# Designing a minibinder against a Campylobacterales esterase

The target is an esterase from Campylobacterales.

Target sequence: MIIYIHGFASCGFGSKAQKFKEYFEEEIITISLPTIPNLAIDTLEQIIEFSLNKDENVYLIGSSLGGFYGLYLANKYDLKAVLINPAVNPWNTLHRYEGVEFVTNYYDNSRFEFTQSHINSLKNYKVEDLKNPQNFITLLQEEDEVLDFNEAAIKLEDTELIVEEGGSHSFDGIERYFRKINSFFSF

Starting binder sequence: RKYKLDPDMTVEEIIELMQEAFREGDYEGLREVFKEFAEQFPDASDEAKERVKEAYQDLLIGFL

In silico complex, binder last:
């Protein structure tokens, strides 16, 4: 079973998630996560542990903040993961939302609080050392407008690191990697 | 779909075009609107430029 982990202010029916759902069909779940980090991690851990307790293989695909979560969870549970423009220091990127009364999810026009306490809680999931770097494919695009790709490239240098010239935070053309991801997960 | 900016558009109208492209899953259209704003509104105030840039960055985050 593959779990797609979407990014901040996104959802499981967003455009990126649906591209993966279209390709992997029944092999993937694309859930909409709670916005609060501790609740998002708890939700993902319960799904991972439920599947592992049934002797099912679990694989992760995470993008942006979902890549930060995927890195932590794959390292904790010794899982294969694909990380797409992952955030590795999300407390820096999400600092822009500190003091903002509400953040909007533009997929459903819902609004939510994201406090300094929520931003700081992300540090509880920081990975210092990878147990098995070979469990990771890291996909970066140099022209990512939201994240500095160098941060992920340095932190994840021991993984299968693929850095493309140009591109964007959205990682347009992720479909180019669908066959590689499929082979990596042994489907 | 092509997004053309009218010189008389307000910041709010430009942001609405970006949000429309986002809801349609049209990342290329979203980038096109932002790029056209940067090219066609060089005399916009620093505040207007910052508002459009912030809206663009918020929408980019939501694509993932």
């Amino acid at each position: 079973m593959i779990i797609y982990i979407h990014g901040f202010a996104s959802c499981g029916f967003g455009s990126k998630a649906q591209k993966f759902k279209e390709y992997f069909e029944e092999e993937i779940i694309t859930i909409s996560l709670p916005t609060i980090p501790n609740l998002a991690i708890d939700t993902l851990e319960q799904i991972i542990e439920f599947s592992l307790n049934k002797d099912e293989n679990v694989y992760l695909i995470g993008s942006s903040l979902g890549g930060f979560y995927g890195l932590y969870l794959a390292n904790k549970y010794d899982l294969k993961a694909v990380l797409i423009n992952p955030a590795v220091n999300p407390w820096n990127t999400l600092h822009r939302y500190e003091g903002v009364e509400f953040v909007t999810n533009y997929y459903d026009n819902s609004r939510f609080e994201f406090t300094q306490s929520h931003i700081n809680s992300l540090k509880n999931y920081k990975v210092e050392d990878l147990k098995n770097p070979q469990n990771f494919i890291t996909l970066l695009q140099e022209e990512d407008e939201v994240l500095d790709f160098n941060e992920a490239a340095i932190k994840l240098e021991d993984t299968e690191l693929i850095v493309e010239e140009g591109g964007s935070h959205s990682f347009d053309g992720i479909e180019r990697y669908f066959r590689k991801i499929n082979s990596f997960f042994s489907f | 779909r092509k997004y053309k900016l009218d010189p008389d558009m307000t910041v709010e109208e430009i942001i609405e075009l970006m949000q429309e492209a986002f809801r349609e899953g049209d990342y290329e259209g979203l980038r096109e609107v932002f790029k056209e704003f940067a090219e066609q509104f060089p005399d916009a105030s620093d505040e207007a430029k910052e508002r459009v840039k912030e809206a663009y960055q918020d929408l980019l985050i939501g694509f993932l």

All structures and binding outcomes described here are computed predictions, not laboratory measurements.

## Design 1

With serine in place of Asp58 and isoleucine in place of Leu64, the binder ranks worse than the starting sequence, which remains the current lead. The mutations lie in helix 3 and the C-terminal loop, respectively. Neither binder can be placed reliably on the target, so contacts cannot explain the difference.

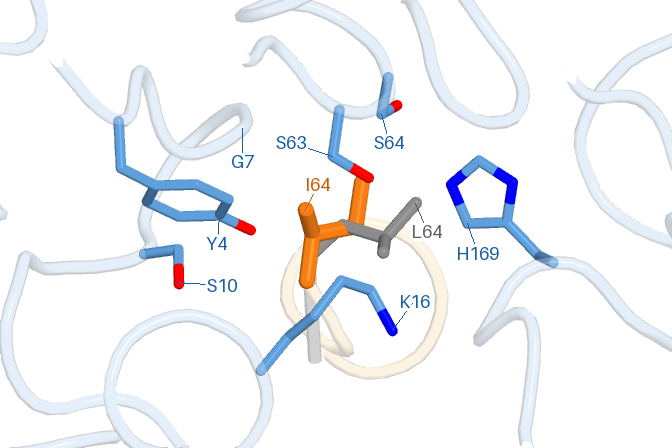
Isoleucine (orange) in place of Leu64 (gray), with target residues in blue, including Lys16, Ser63 and His169. Throughout, dashed lines are the polar contacts of just the one model drawn; the discussion ignores those that don't recur across predictions.

## Design 2

Valine in place of Arg31 in helix 2, with leucine in place of Ile61 in helix 3, ranks lower. The binding arrangement is still uncertain, and both mutations are dropped.

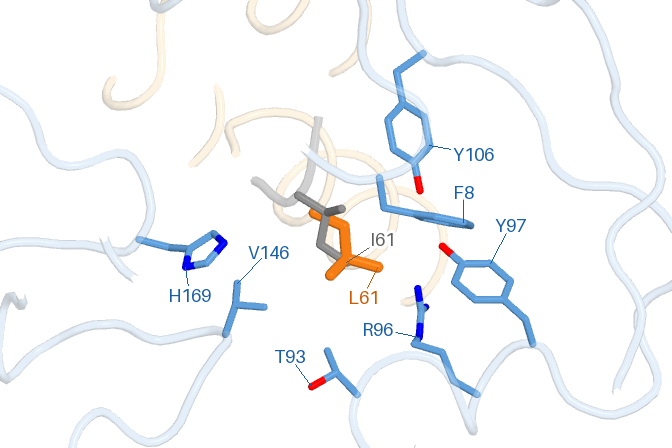
Leucine in place of Ile61, with target Phe8, Tyr97 and Val146.

## Design 3

With alanine in place of Gly62, predicted affinity rises sharply. The binder now has a well-defined position, with Ala62, at the end of helix 3, resting against target Ala9. The added methyl group probably supplies a close nonpolar contact while steadying the helix, since alanine favors helices far more than flexible glycine does. This design becomes the current lead.

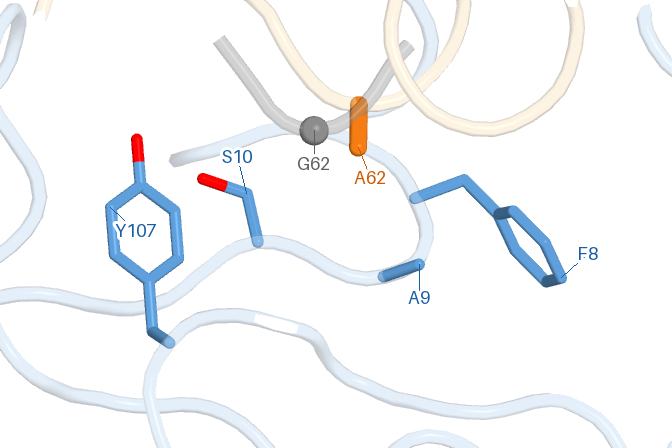
Alanine in place of Gly62, with target Phe8, Ala9 and Ser10.

## Design 4

A binder with leucine in place of Tyr27 and asparagine in place of Leu64 is predicted to bind more weakly. In helix 2, Tyr27 hydrogen-bonds to target Glu145, whereas leucine only grazes the surface. Asn64 makes hydrogen bonds but gives up Leu64's packing in a target pocket lined by Lys16, Ser63, Ile84 and His169. Lost packing at either site may outweigh the new bonds, and neither mutation is kept.

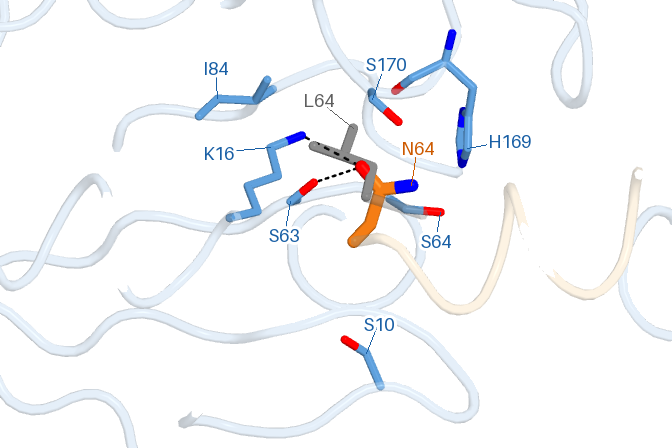
Asparagine in place of Leu64, with target Lys16, Ser63 and Ile84.

## Design 5

Lysine in place of Tyr27 ranks far worse and is discarded. Tyrosine lies against target Ser168 and Ser170 as well as bonding to Glu145, but with lysine the binder has no reliable placement. Despite nearby acidic residues, a flexible positive side chain seems a poor substitute.

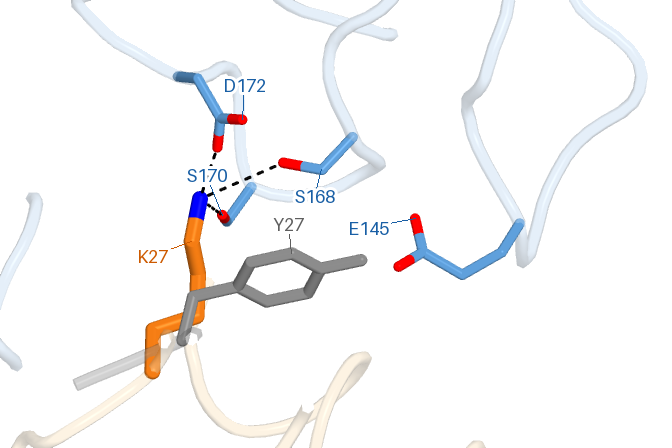
Lysine in place of Tyr27, with target Glu145, Ser168 and Asp172.

## Design 6

With serine in place of Tyr27 and valine in place of Leu64, the binder is predicted to bind more tightly. Ser27 hydrogen-bonds to target Asp172, while binder Arg31 gains a salt bridge to target Glu145, perhaps because the bulky ring is gone. Val64 still sits against target Lys16, Ser63 and Ser170, and its backbone bonds to target Tyr4. Both mutations enter the current lead, though their contributions cannot be separated.

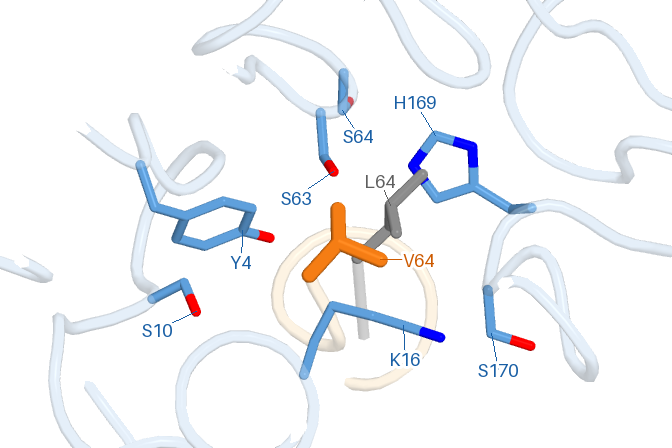
Valine in place of Leu64, with target Tyr4, Lys16 and Ser63.

## Design 7

Predicted affinity falls steeply with tryptophan in place of Ile61 and leucine in place of Val64. Ile61 nestles among target Phe8, Tyr97 and Val146. Tryptophan loses Tyr97 and reaches target Thr93, Leu94 and Leu147, while Leu64 also touches more of its pocket. The added bulk may disturb the fit despite the wider contact, and the current lead stands.

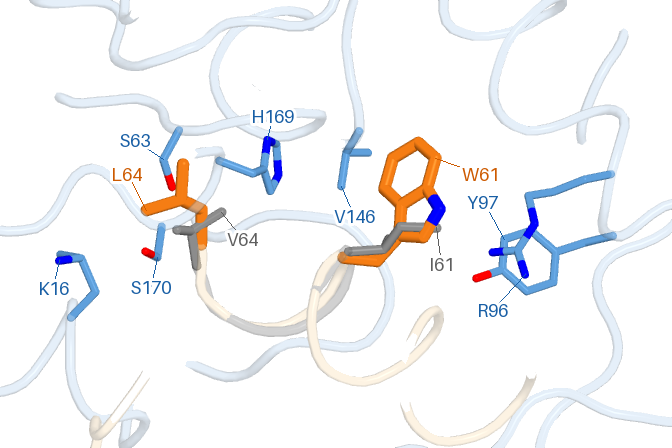
Tryptophan in place of Ile61 and leucine in place of Val64, with target Lys16, Tyr97 and Val146.

## Design 8

Valine in place of Leu60, in helix 3, ranks about the same and is not adopted. Leucine presses against target Glu145 and Val146, which the shorter valine only brushes. Binder Tyr56 gains a hydrogen bond to that glutamate, and binder Arg31 moves its salt bridge to target Asp172, possibly compensating.

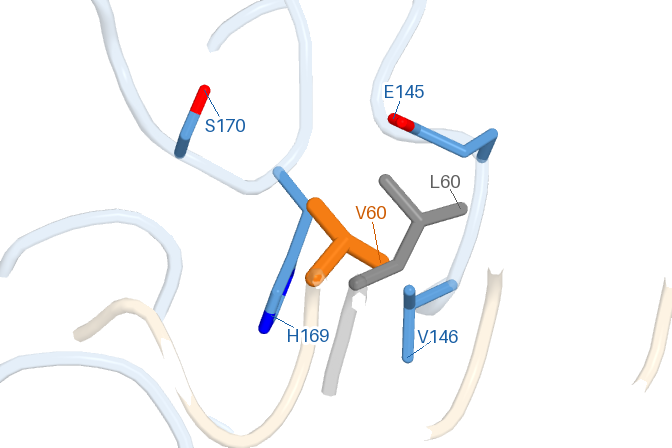
Valine in place of Leu60, with target Glu145 and Val146.

## Design 9

With tyrosine in place of both Ala62 and Val64, the binder is predicted to bind far worse. The small residues fit against target Ala9 and Ser63, respectively, whereas the new design cannot be positioned with confidence. One or both rings probably lack room, and neither is kept.

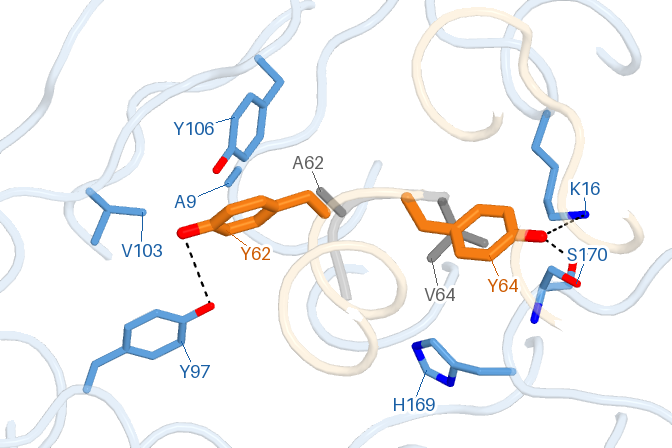
Tyrosine in place of Ala62 and Val64, with target Ala9, Lys16 and His169.

## Design 10

Isoleucine in place of Leu60 leaves predicted affinity essentially unchanged. As with valine, contact with target Glu145 and Val146 loosens while binder Tyr56 and Arg31 find new partners. Close packing here appears dispensable, but the current lead retains leucine.

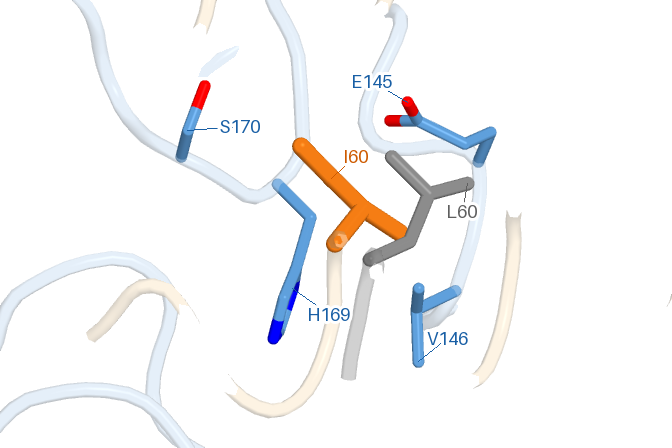
Isoleucine in place of Leu60, with target Glu145 and Val146.

## Design 11

Methionine in place of Leu59 ranks higher and joins the current lead. Both side chains reach from helix 3 to target Tyr106, so the contact changes lie elsewhere. In binder helix 1, Gln19 gains hydrogen bonds to the target's Asn109 and Tyr106 backbone, and Arg23 to its Tyr107 backbone, although binder Val64 loses some contacts. Flexible, unbranched methionine may let helix 1 settle against this target loop.

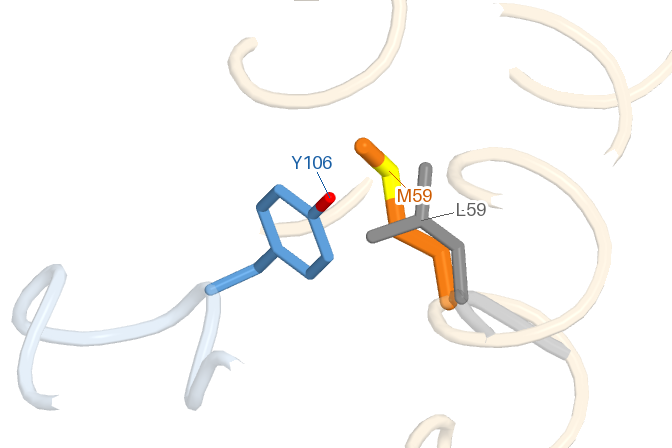
Methionine in place of Leu59, with target Tyr106.

## Design 12

With lysine in place of Arg31, the design ranks level with the current lead. Either residue forms the salt bridge to target Glu145, suggesting that positive charge matters more than its exact shape. Arginine stays.

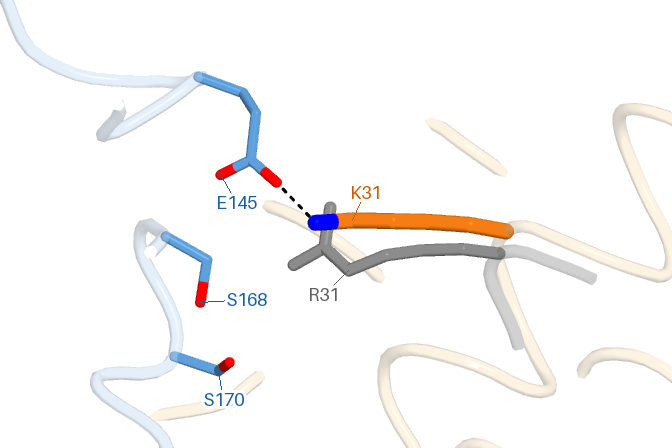
Lysine in place of Arg31, with target Glu145 and Ser168.

## Design 13

Methionine in place of Phe22, in helix 1, is predicted to bind about equally well and is not carried forward. Both residues lie against target Tyr106 and Tyr107, so a sizeable nonpolar side chain seems sufficient, with or without a ring.

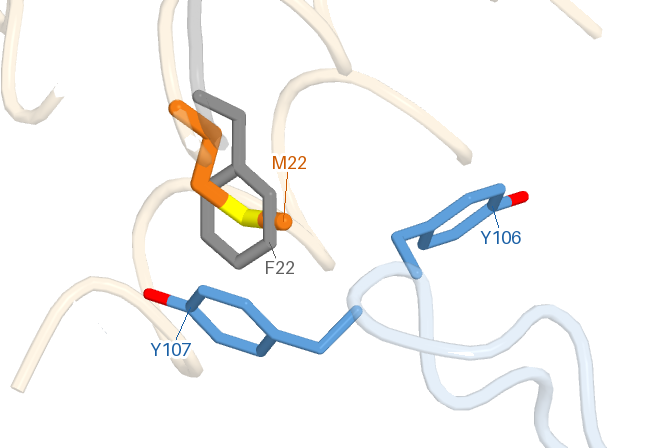
Methionine in place of Phe22, with target Tyr106 and Tyr107.

## Design 14

With leucine in place of both Met59 and Val64, predicted affinity falls. Leu64 reaches more of its pocket, including target Ile84 and Asn85, and Leu59 still meets target Tyr106. However, binder Gln19 and Arg23 lose the hydrogen bonds that arrived with methionine. That loss is a plausible cause, though position 64 may contribute. The current lead is unchanged.

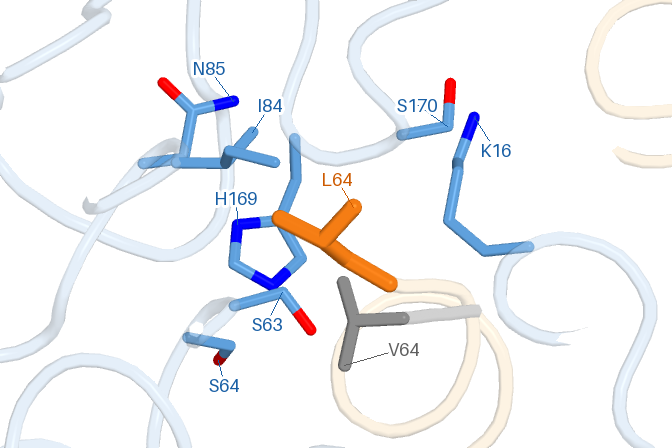
Leucine in place of Val64, with target Lys16, Ile84 and Asn85.

## Design 15

Glutamine in place of Phe22, with leucine in place of Ile61, ranks much lower and is rejected. Polar Gln22 scarcely reaches target Tyr106 and loses Tyr107. Leu61 only skims target Phe8 and Tyr97 and loses Arg96 and Val146, suggesting that isoleucine's branching fits better. Both nonpolar patches loosen, so neither mutation alone can be blamed.

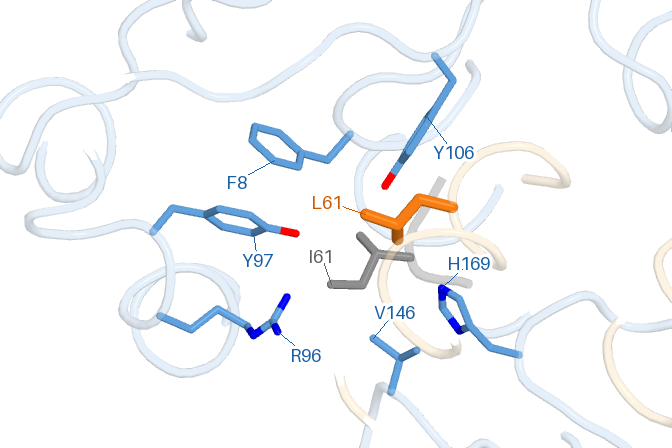
Leucine in place of Ile61, with target Phe8, Tyr97 and Val146.

## Design 16

Predicted affinity holds roughly steady with threonine in place of Asp58 and isoleucine in place of Val64. Thr58 keeps the hydrogen bond to target Tyr97 but forfeits aspartate's salt bridge to target Arg96. Ile64 adds contact with target Lys16, Ile84 and Ser170. The effects may cancel or both be small, and the current lead stands.

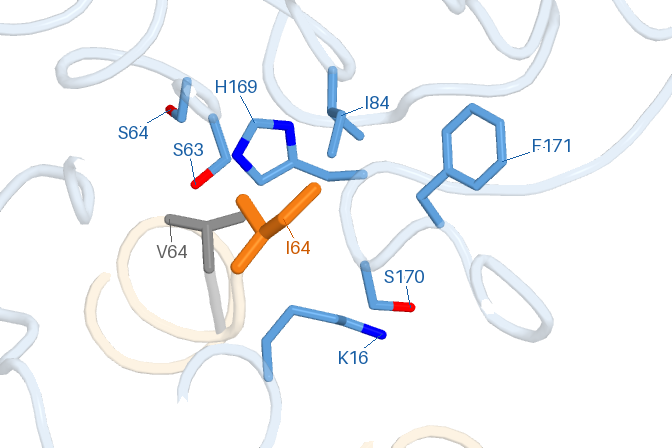
Isoleucine in place of Val64, with target Lys16, Ile84 and Ser170.

## Design 17

With threonine in place of Asp58 and glutamine in place of Phe63, the binder is predicted to bind better, and both mutations are kept. Thr58 again bonds to target Tyr97 without the salt bridge. In the terminal loop, Gln63 touches target Ser170 as phenylalanine does. Binder Ser27 gains a hydrogen bond to that serine, and the Val64 backbone pairs with that of target Gly7. The smaller, polar glutamine may help the loop settle, but neither mutation is tested alone.

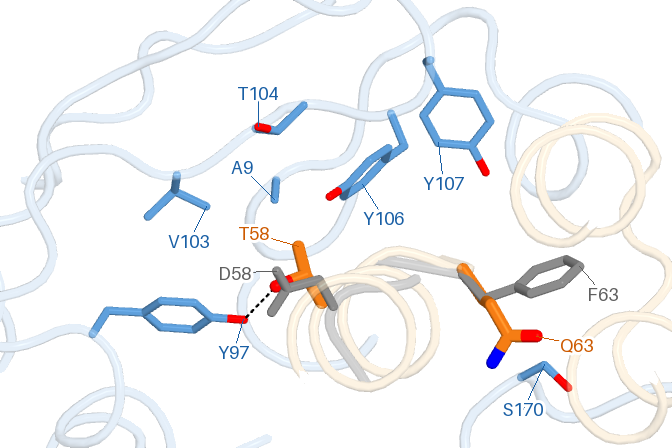
Threonine in place of Asp58 and glutamine in place of Phe63, with target Tyr97, Tyr106 and Ser170.

## What this target wants from a binder

Design 17 is the best overall, ranking far above the start with a confidently predicted interface. It carries the new residues Ser27, Thr58, Met59, Ala62, Gln63 and Val64.

Final binder sequence: RKYKLDPDMTVEEIIELMQEAFREGDSEGLREVFKEFAEQFPDASDEAKERVKEAYQTMLIAQV

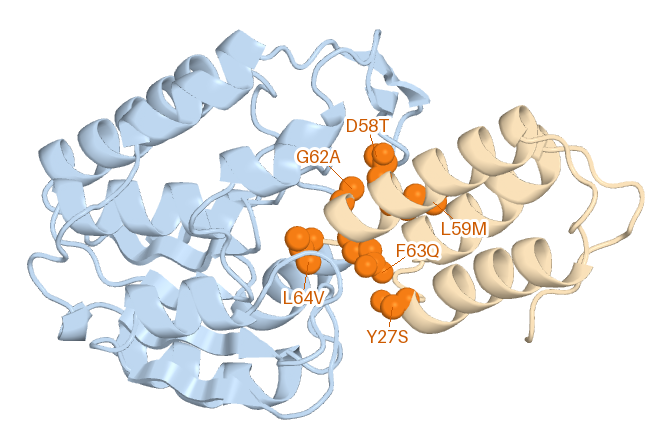
The final complex, with the target pale blue, the binder pale orange and side chains that differ from the start as orange spheres.

The predictions favor a compact, largely nonpolar fit around the end of binder helix 3: alanine at 62 against target Ala9, isoleucine at 61 among target Phe8, Tyr97 and Val146, and a modest aliphatic residue such as valine at 64. Position 60 accepts leucine, valine or isoleucine, while polar Thr58 and Gln63 are favored together.

At the target's Tyr106 and Tyr107, the models favor binder methionine at 59 and a large nonpolar residue at 22, supported by hydrogen bonds from binder Gln19 and Arg23. Near the target's acidic Glu145 and Asp172, they favor serine at binder position 27 and a positive charge at 31.

The predictions argue against glycine at 62 and lysine at 27. Less certainly, because these mutations come in pairs, they also disfavor glutamine at 22, leucine at 61, and large aromatic rings at 61, 62 or 64.